Side-chain choices in a minibinder against an MD-2-related protein

The target was an MD-2-related lipid-recognition domain-containing protein from Mesangiospermae.

Target sequence: MTFAEKGADYPVKVSGVNMSPYPIERGKPATFDISATTGDQISKGKLVIDVNYFFLHVHHGVYDLCEETSCPVYVGDFVLSHQQTLPSFTPPGSYTLTMQMIGEDGKQLTCITFGFSIGFVPVADN

Starting binder sequence: DRQVLTFKSKNFFALIFIAFLARKTEQYKNGELEGEERALVKKIIKFLEEEGAFDELYRYANQ

Predicted structure:
């Protein structure tokens, strides 16, 4: 799965984004896995999730890292895993997800973006 | 040996998306959308109508 970093030299290095199953189907569970490595222990932080549908900003969520997951995140490899079932009425088209990880002092630890499509993916074949 | 950080919130995207769709369809009906946004929301409304999805949207929004 392709992703893009919206900056350079992040303290948290993202190595991959996986969506399973792919293509993502409305009304069925999908798992989003973001594989990363941190060079520093992360004791507090926030996850900021933004989703766009074409040019429309359709979701903005700020999540306390330690309330949503386990802290601290120790030095080394980790995977941020989220399972989501998109509603059966999710409109077809192009979706872009941007995830930021923000540290205790407001430092941006990483920022990535990746996309997925609903209803226009070649699996549907029209 | 890999740390797995499982996000505890469930269906959060669905609830926000439902609120977004409900708000945009109302804005469209009230003549509050213009230009490219109006055109895109019109397509969303047509999709929801063709799928018969408005009843499901309302049921979700009332939970």
């Amino acid at each position: 799965m392709t992703f893009a970093e919206k900056g350079a030299d992040y303290p948290v290095k993202v190595s991959g984004v996986n969506m399973s199953p792919y293509p993502i189907e409305r009304g069925k569970p999908a798992t989003f896995d973001i594989s990363a490595t941190t060079g520093d222990q992360i004791s507090k932080g926030k996850l900021v999730i933004d989703v766009n549908y074409f040019f429309l900003h359709v979701h903005h969520g700020v999540y306390d890292l330690c309330e949503e997951t386990s802290c601290p995140v120790y030095v080394g490899d980790f995977v941020l895993s989220h399972q989501q079932t998109l509603p059966s009425f999710t409109p077809p088209g192009s979706y872009t997800l941007t995830m930021q990880m923000i540290g205790e002092d407001g430092k941006q630890l990483t920022c990535i973006t990746f996309g997925f499509s609903i209803g226009f993916v070649p699996v549907a074949d029209n | 040996d890999r740390q797995v950080l499982t996000f505890k919130s469930k269906n959060f995207f669905a609830l926000i998306f439902i609120a977004f769709l409900a708000r945009k369809t109302e804005q469209y009906k009230n003549g509050e959308l213009e230009g490219e946004e109006r055109a895109l929301v019109k397509k969303i409304i047509k999709f929801l109508e063709e799928e018969g999805a408005f009843d499901e949207l309302y049921r979700y929004a009332n939970q």

Every structure, gain, loss and tie described here was estimated by computation rather than measured.

Trial 1. Ala14Leu, in the binder's first helix, was predicted to be indistinguishable from the running best, the starting design. Alanine touched target Pro87, and the larger leucine found no additional partner. Alanine stayed.

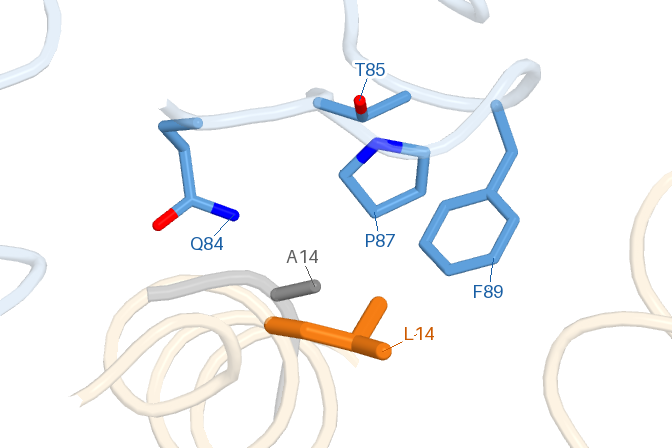
Ala14Leu near target Pro87 and Phe89, with the old side chain gray, the new one orange and target residues blue. Here and below, any dashes link polar atoms that lie close in one sampled model; some don't hold up in repeat predictions, and the text doesn't count them.

Trial 2. After Phe17Met in the first helix and Glu36Lys in the second, predicted affinity was far higher. Phenylalanine had contacted target Val58, Thr90, Pro91 and Tyr95, whereas the flexible methionine settled against Phe89 and Pro91. Lysine, like glutamate, lay against target Phe55, and hydrogen bonds appeared elsewhere to target Glu67 and Gln84. Methionine may have let the helix seat better, and a positive charge may suit an aromatic neighbor, but neither mutation was tested alone. Both were carried forward.

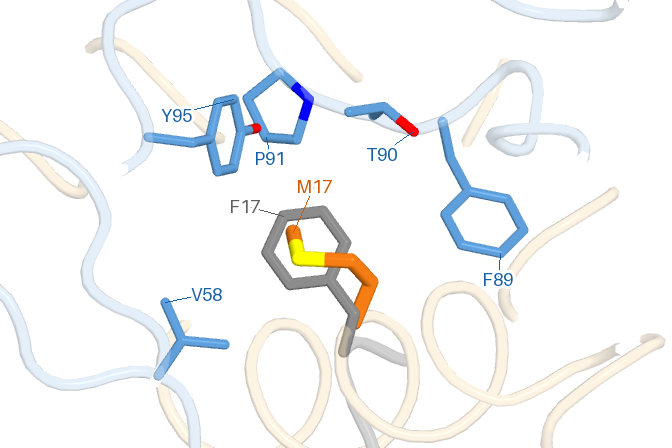
Phe17Met among target Val58, Phe89, Thr90, Pro91 and Tyr95.

Trial 3. Phe47Ile, in the second helix, left the modelled binder about as sticky as the running best. The ring had spanned target Arg26 and Phe89 through Pro92; isoleucine kept only Pro92 and added Phe120. Binder Glu51 gained a salt bridge to target Arg26, perhaps offsetting the losses. Phenylalanine was retained.

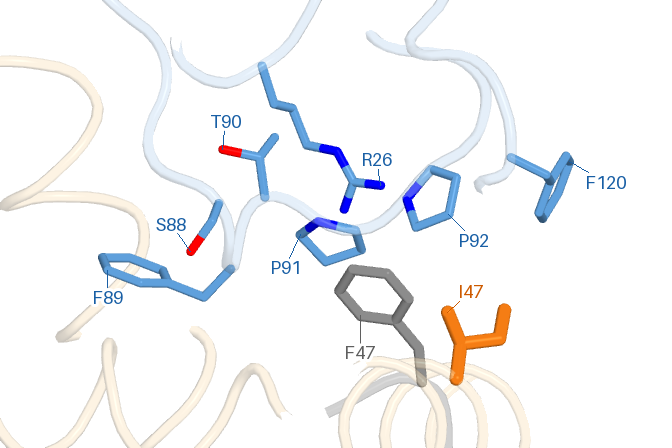
Phe47Ile beside target Arg26, Phe89, Pro92 and Phe120.

Trial 4. Ala53Leu, in the third helix, was flagged as probably level with the running best and was not kept. Leucine preserved alanine's contact with target Phe89 and reached Ser88, a small polar residue that presumably offered little hydrophobic surface.

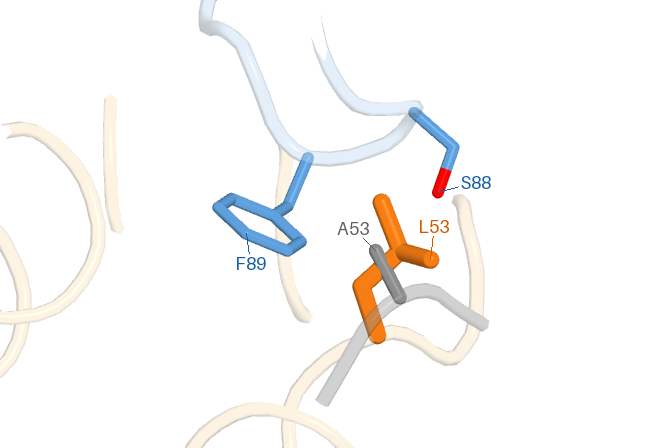
Ala53Leu with target Ser88 and Phe89.

Trial 5. With Leu5Phe, in the binder's strand, computed affinity fell below the running best. Leucine sat among target Thr69, Val73, Phe78 and Leu80, while its backbone paired with Val79 and Ser81. Phenylalanine preserved all this and added target Ser70, so the contacts alone did not explain the decline. The rigid ring may have fitted less comfortably, and leucine stayed.

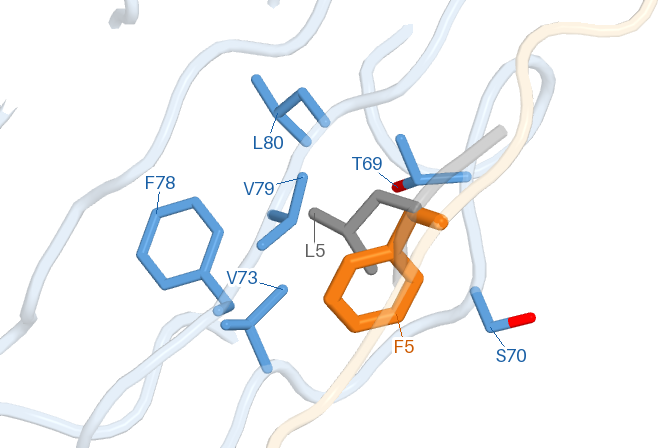
Leu5Phe among target Thr69, Ser70, Val73, Phe78 and Leu80.

Trial 6. Leu5Val in the strand and Ile16Leu in the first helix rendered the binder less sticky in the prediction. Valine kept the same target neighbors, though it probably filled the space less fully. At binder position 16, leucine held target His59 but lost Val51. Either change could have loosened the packing, and both were dropped.

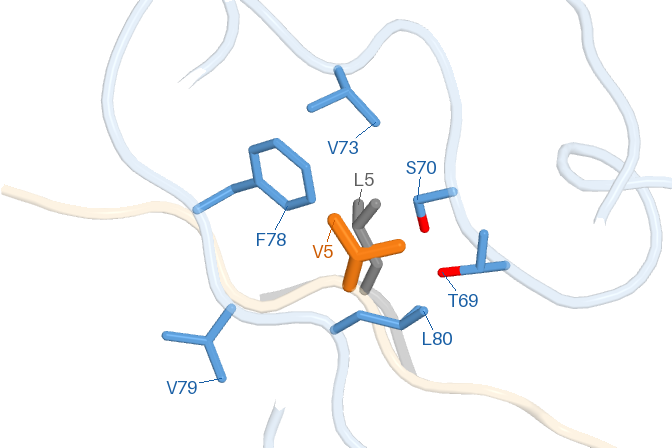
Leu5Val among target Thr69, Val73, Phe78 and Leu80.

Trial 7. Phe13Tyr, in the first helix, was predicted to bind far more loosely than the running best. Phenylalanine had nestled among target Gln84, Leu86, Thr90, Tyr95 and Phe116, of which tyrosine retained only Gln84 and Leu86. A hydroxyl at the ring's tip is costly to bury without a partner, and it probably displaced the ring from this largely hydrophobic pocket. The mutation was discarded.

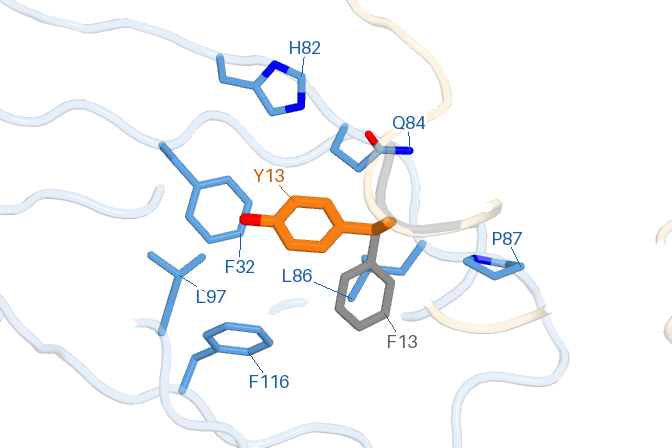
Phe13Tyr near target Gln84, Leu86 and Phe116.

Trial 8. After Ala14Met, expected affinity was about the same, and alanine again stayed. Like alanine and leucine at this first-helix position, methionine met only target Pro87, suggesting that extra length had little to gain here.

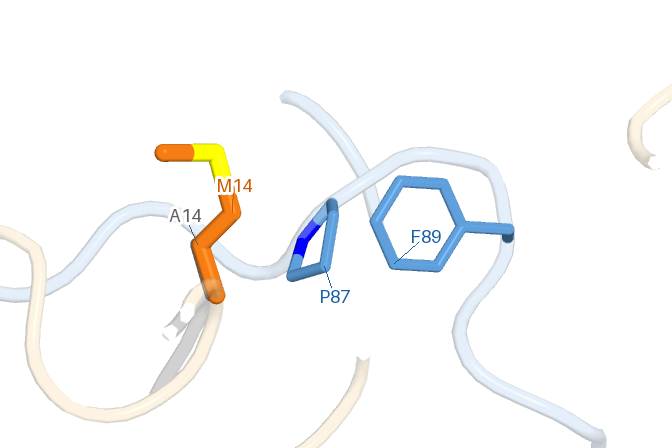
Ala14Met beside target Pro87 and Phe89.

Trial 9. Leu57Ile, in the third helix, made the modelled binder neither more nor less sticky. Both isomers touched target Phe89, so this contact appeared tolerant of a shift in branching. Leucine was retained.

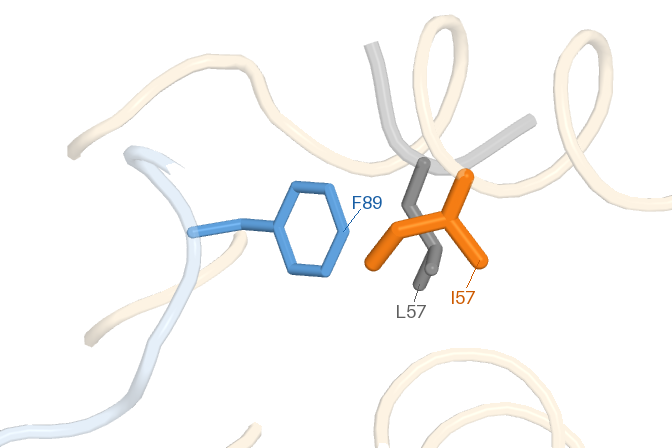
Leu57Ile next to target Phe89.

Trial 10. Ile16Val and Phe47Met, in the first and second helices, were together computed to bind more loosely than the running best. The shorter valine kept target His59 but lost Val51, and methionine held only target Pro92 from the ring's broad footprint. Because isoleucine had been tolerated at binder position 47, valine was a plausible cause, though it was not isolated. Neither mutation was kept.

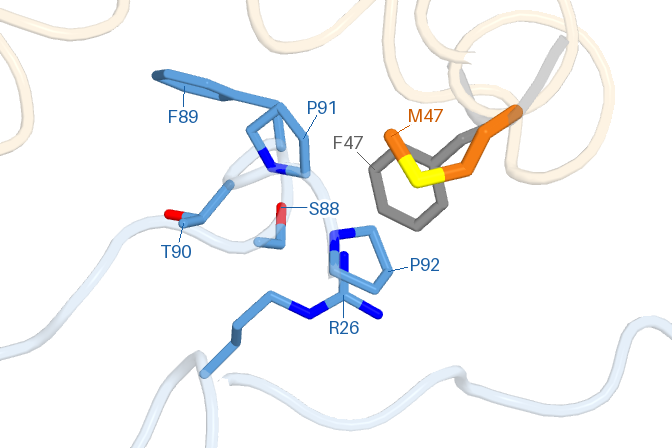
Phe47Met with target Arg26 and Ser88 through Pro92.

Trial 11. After Ser9Arg, in the loop following the binder's strand, predicted affinity was higher. Serine had hydrogen-bonded to target Glu68. Arginine formed a salt bridge with that carboxylate and also lay against target Tyr63, so charge and reach probably both helped. This design became the running best.

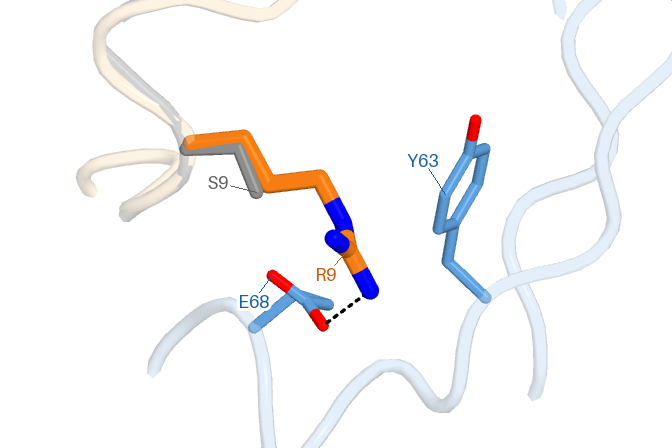
Ser9Arg with target Tyr63 and Glu68.

Trial 12. Phe13Trp left the binder's computed stickiness about unchanged. Tryptophan preserved the pocket contacts of this first-helix position, added target Val51 and Pro87, and hydrogen-bonded to target Thr90. The pocket thus seemed to accept a larger ring whose polar group found a partner, implying that tyrosine's difficulty was its hydroxyl rather than bulk. Phenylalanine stayed.

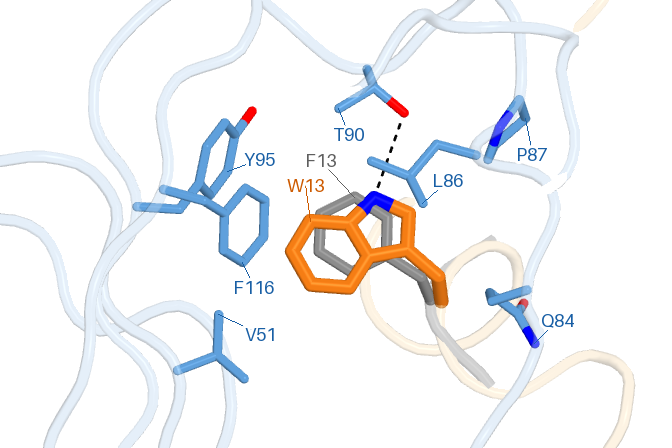
Phe13Trp among target Val51, Leu86, Thr90, Tyr95 and Phe116.

Trial 13. Phe7His, in the loop after the strand, was flagged by the prediction as looser than the running best. Histidine hydrogen-bonded to target Glu68 and His82 but gave up phenylalanine's contacts with Leu47, Ile49 and Thr69. The polar bonds apparently did not repay the lost hydrophobic burial, and the mutation was dropped.

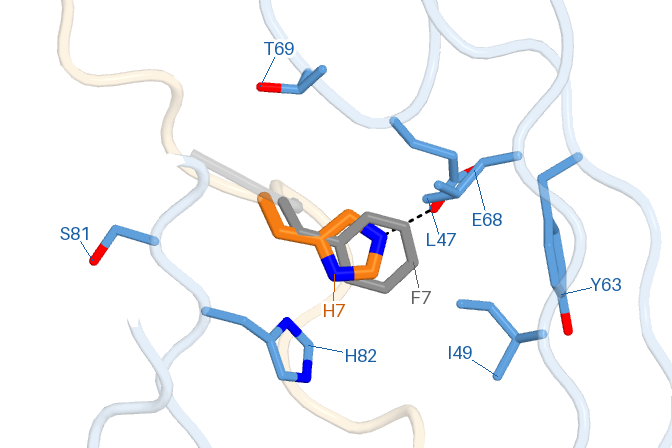
Phe7His near target Leu47, Ile49, Glu68 and His82.

Trial 14. Following Ile16Glu in the first helix and Leu40Ile in the second, expected affinity was far lower. Glutamate hydrogen-bonded to target His59 but lost Val51, while the new isoleucine kept target Tyr53, Phe54 and Phe55 but lost Leu56. Hydrogen bonds from the first helix's backbone to target Gln84 also disappeared. Placing a charge in a hydrophobic site may have been the larger cost, but the effects were not separated. Both mutations were discarded.

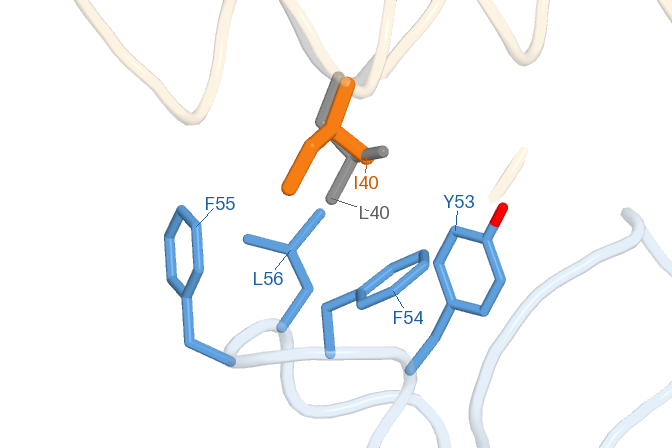
Leu40Ile beside target Tyr53, Phe54, Phe55 and Leu56.

Trial 15. Arg9Lys rendered the modelled binder no more or less sticky. Lysine reproduced this loop residue's salt bridge to target Glu68 and its contact with Tyr63, suggesting that either long, positive side chain would serve. Arginine remained.

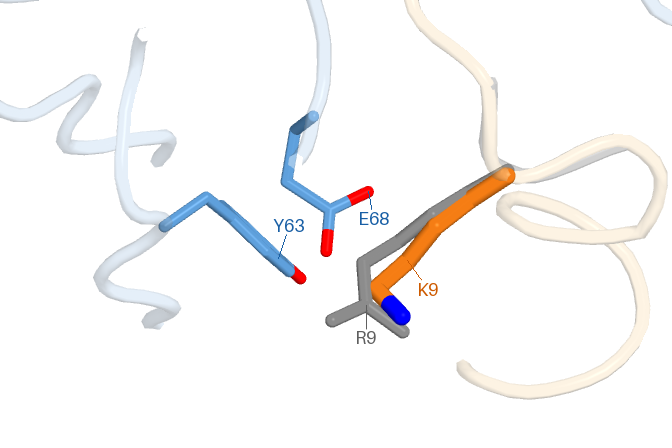
Arg9Lys with target Tyr63 and Glu68.

Trial 16. Thr6Ser in the strand and Lys36Ile in the second helix were predicted to roughly match the running best. Serine, like threonine, only grazed target Glu68, Thr69 and Ser81. Isoleucine replaced lysine against target Phe55, so a positive charge there seemed dispensable. Neither mutation was adopted.

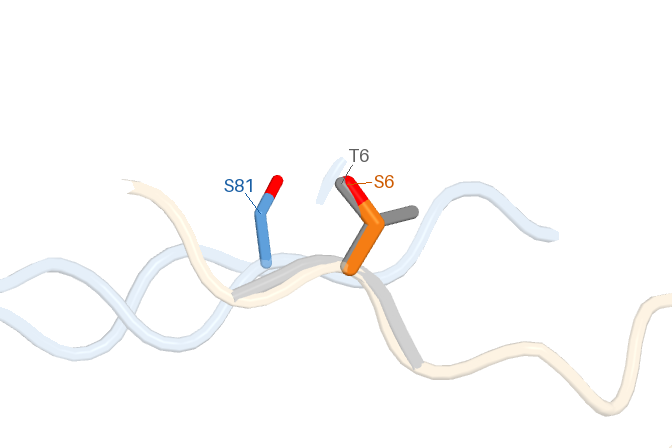
Thr6Ser near target Ser81.

Trial 17. After Ile18Ala, in the first helix, computed affinity rose. Alanine still touched target Phe89, while neighboring binder Met17 exchanged target Pro91 for Val58. The smaller side chain may have eased crowding around the target's ring and let the helix settle. The mutation joined the running best.

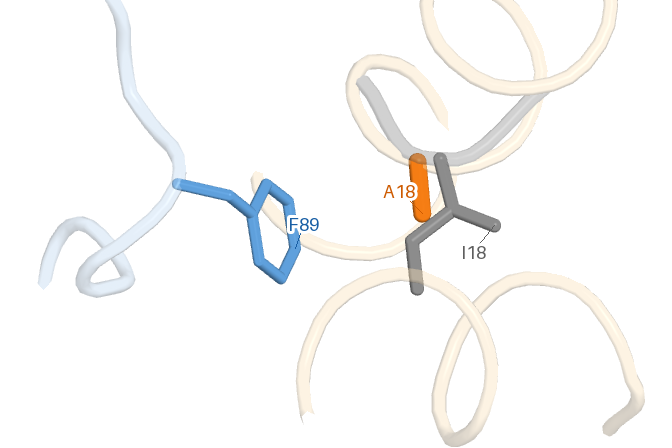
Ile18Ala next to target Phe89.

Trial 18. Phe12Asn in the first helix and Glu37Leu in the second made the binder less sticky in the model. Phenylalanine had rested against target Ile49 and Tyr63, with a backbone hydrogen bond to Gln84; asparagine offered only a hydrogen bond to Tyr63. Leucine kept glutamate's contact with target Leu56 and added Phe55. Loss of the ring was the likelier cause, although it was not tested alone, and the pair was dropped.

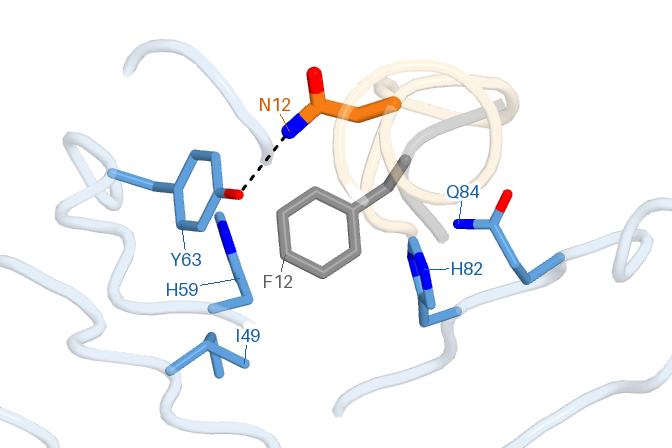
Phe12Asn near target Ile49, Tyr63 and Gln84.

Trial 19. Phe12Trp and Glu37Lys, at the same positions, were flagged as probably indistinguishable from the running best. Tryptophan kept phenylalanine's partners and reached target Val51 and His82, while lysine touched target Phe55 and Leu56. Binder Phe7 and Ile16 lost target Ile49 and Val51 respectively, so the larger ring may simply have taken over its neighbors' contacts. Neither mutation was kept.

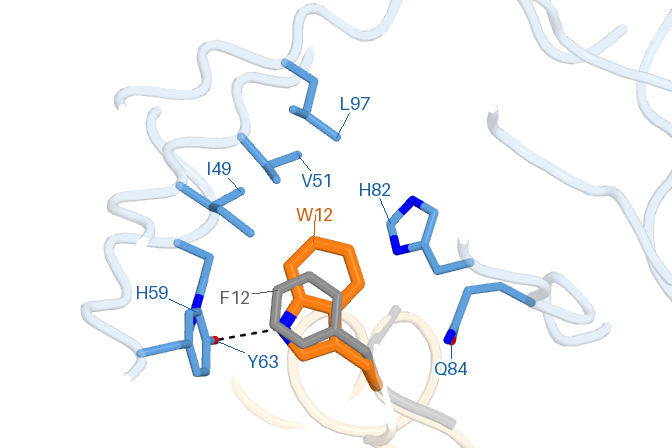
Phe12Trp among target Ile49, Val51, Tyr63, His82 and Gln84.

The best design overall came from trial 17. It carried Ser9Arg, Phe17Met, Ile18Ala and Glu36Lys, and was predicted to bind far better than the start, with a confidently modelled interface.

Final binder sequence: DRQVLTFKRKNFFALIMAAFLARKTEQYKNGELEGKERALVKKIIKFLEEEGAFDELYRYANQ

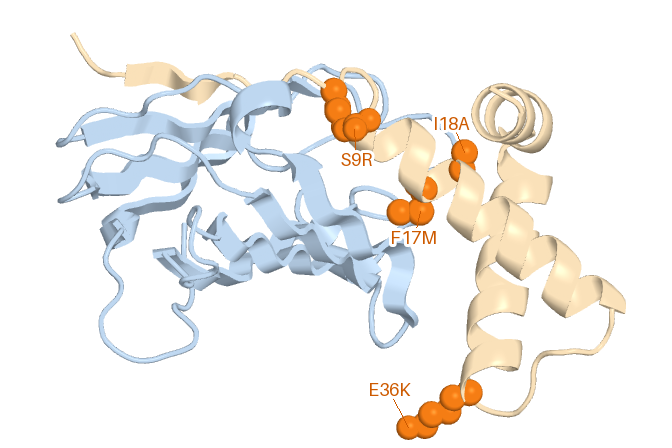
The whole final complex, with the target pale blue, the binder pale orange and side chains that differ from the start as orange spheres.

The predictions favored a binder strand paired with target Val79 and Ser81, with leucine at binder position 5. In the following loop, they favored a hydrophobic ring at position 7 against target Leu47 and Ile49, and arginine or lysine at position 9 for target Glu68 and Tyr63. In the first helix, phenylalanine or tryptophan suited position 13. Paired mutations suggested, less firmly, a large aromatic residue at 12, isoleucine at 16 and methionine at 17.

Beside target Phe89, alanine was preferred to isoleucine at binder position 18, while the second and third helices supplied further hydrophobic contacts to that ring. Binder Leu40 covered target Tyr53 through Leu56. Binder positions 6, 14, 36, 47, 53 and 57 each tolerated a substitution without benefit.

The predictions argued against tyrosine at binder position 13, phenylalanine at 5 and histidine at 7, and probably against polar replacements at 12 and 16. Variants that traded hydrophobic packing for hydrogen bonds fared worse, and added bulk alone brought no predicted gain.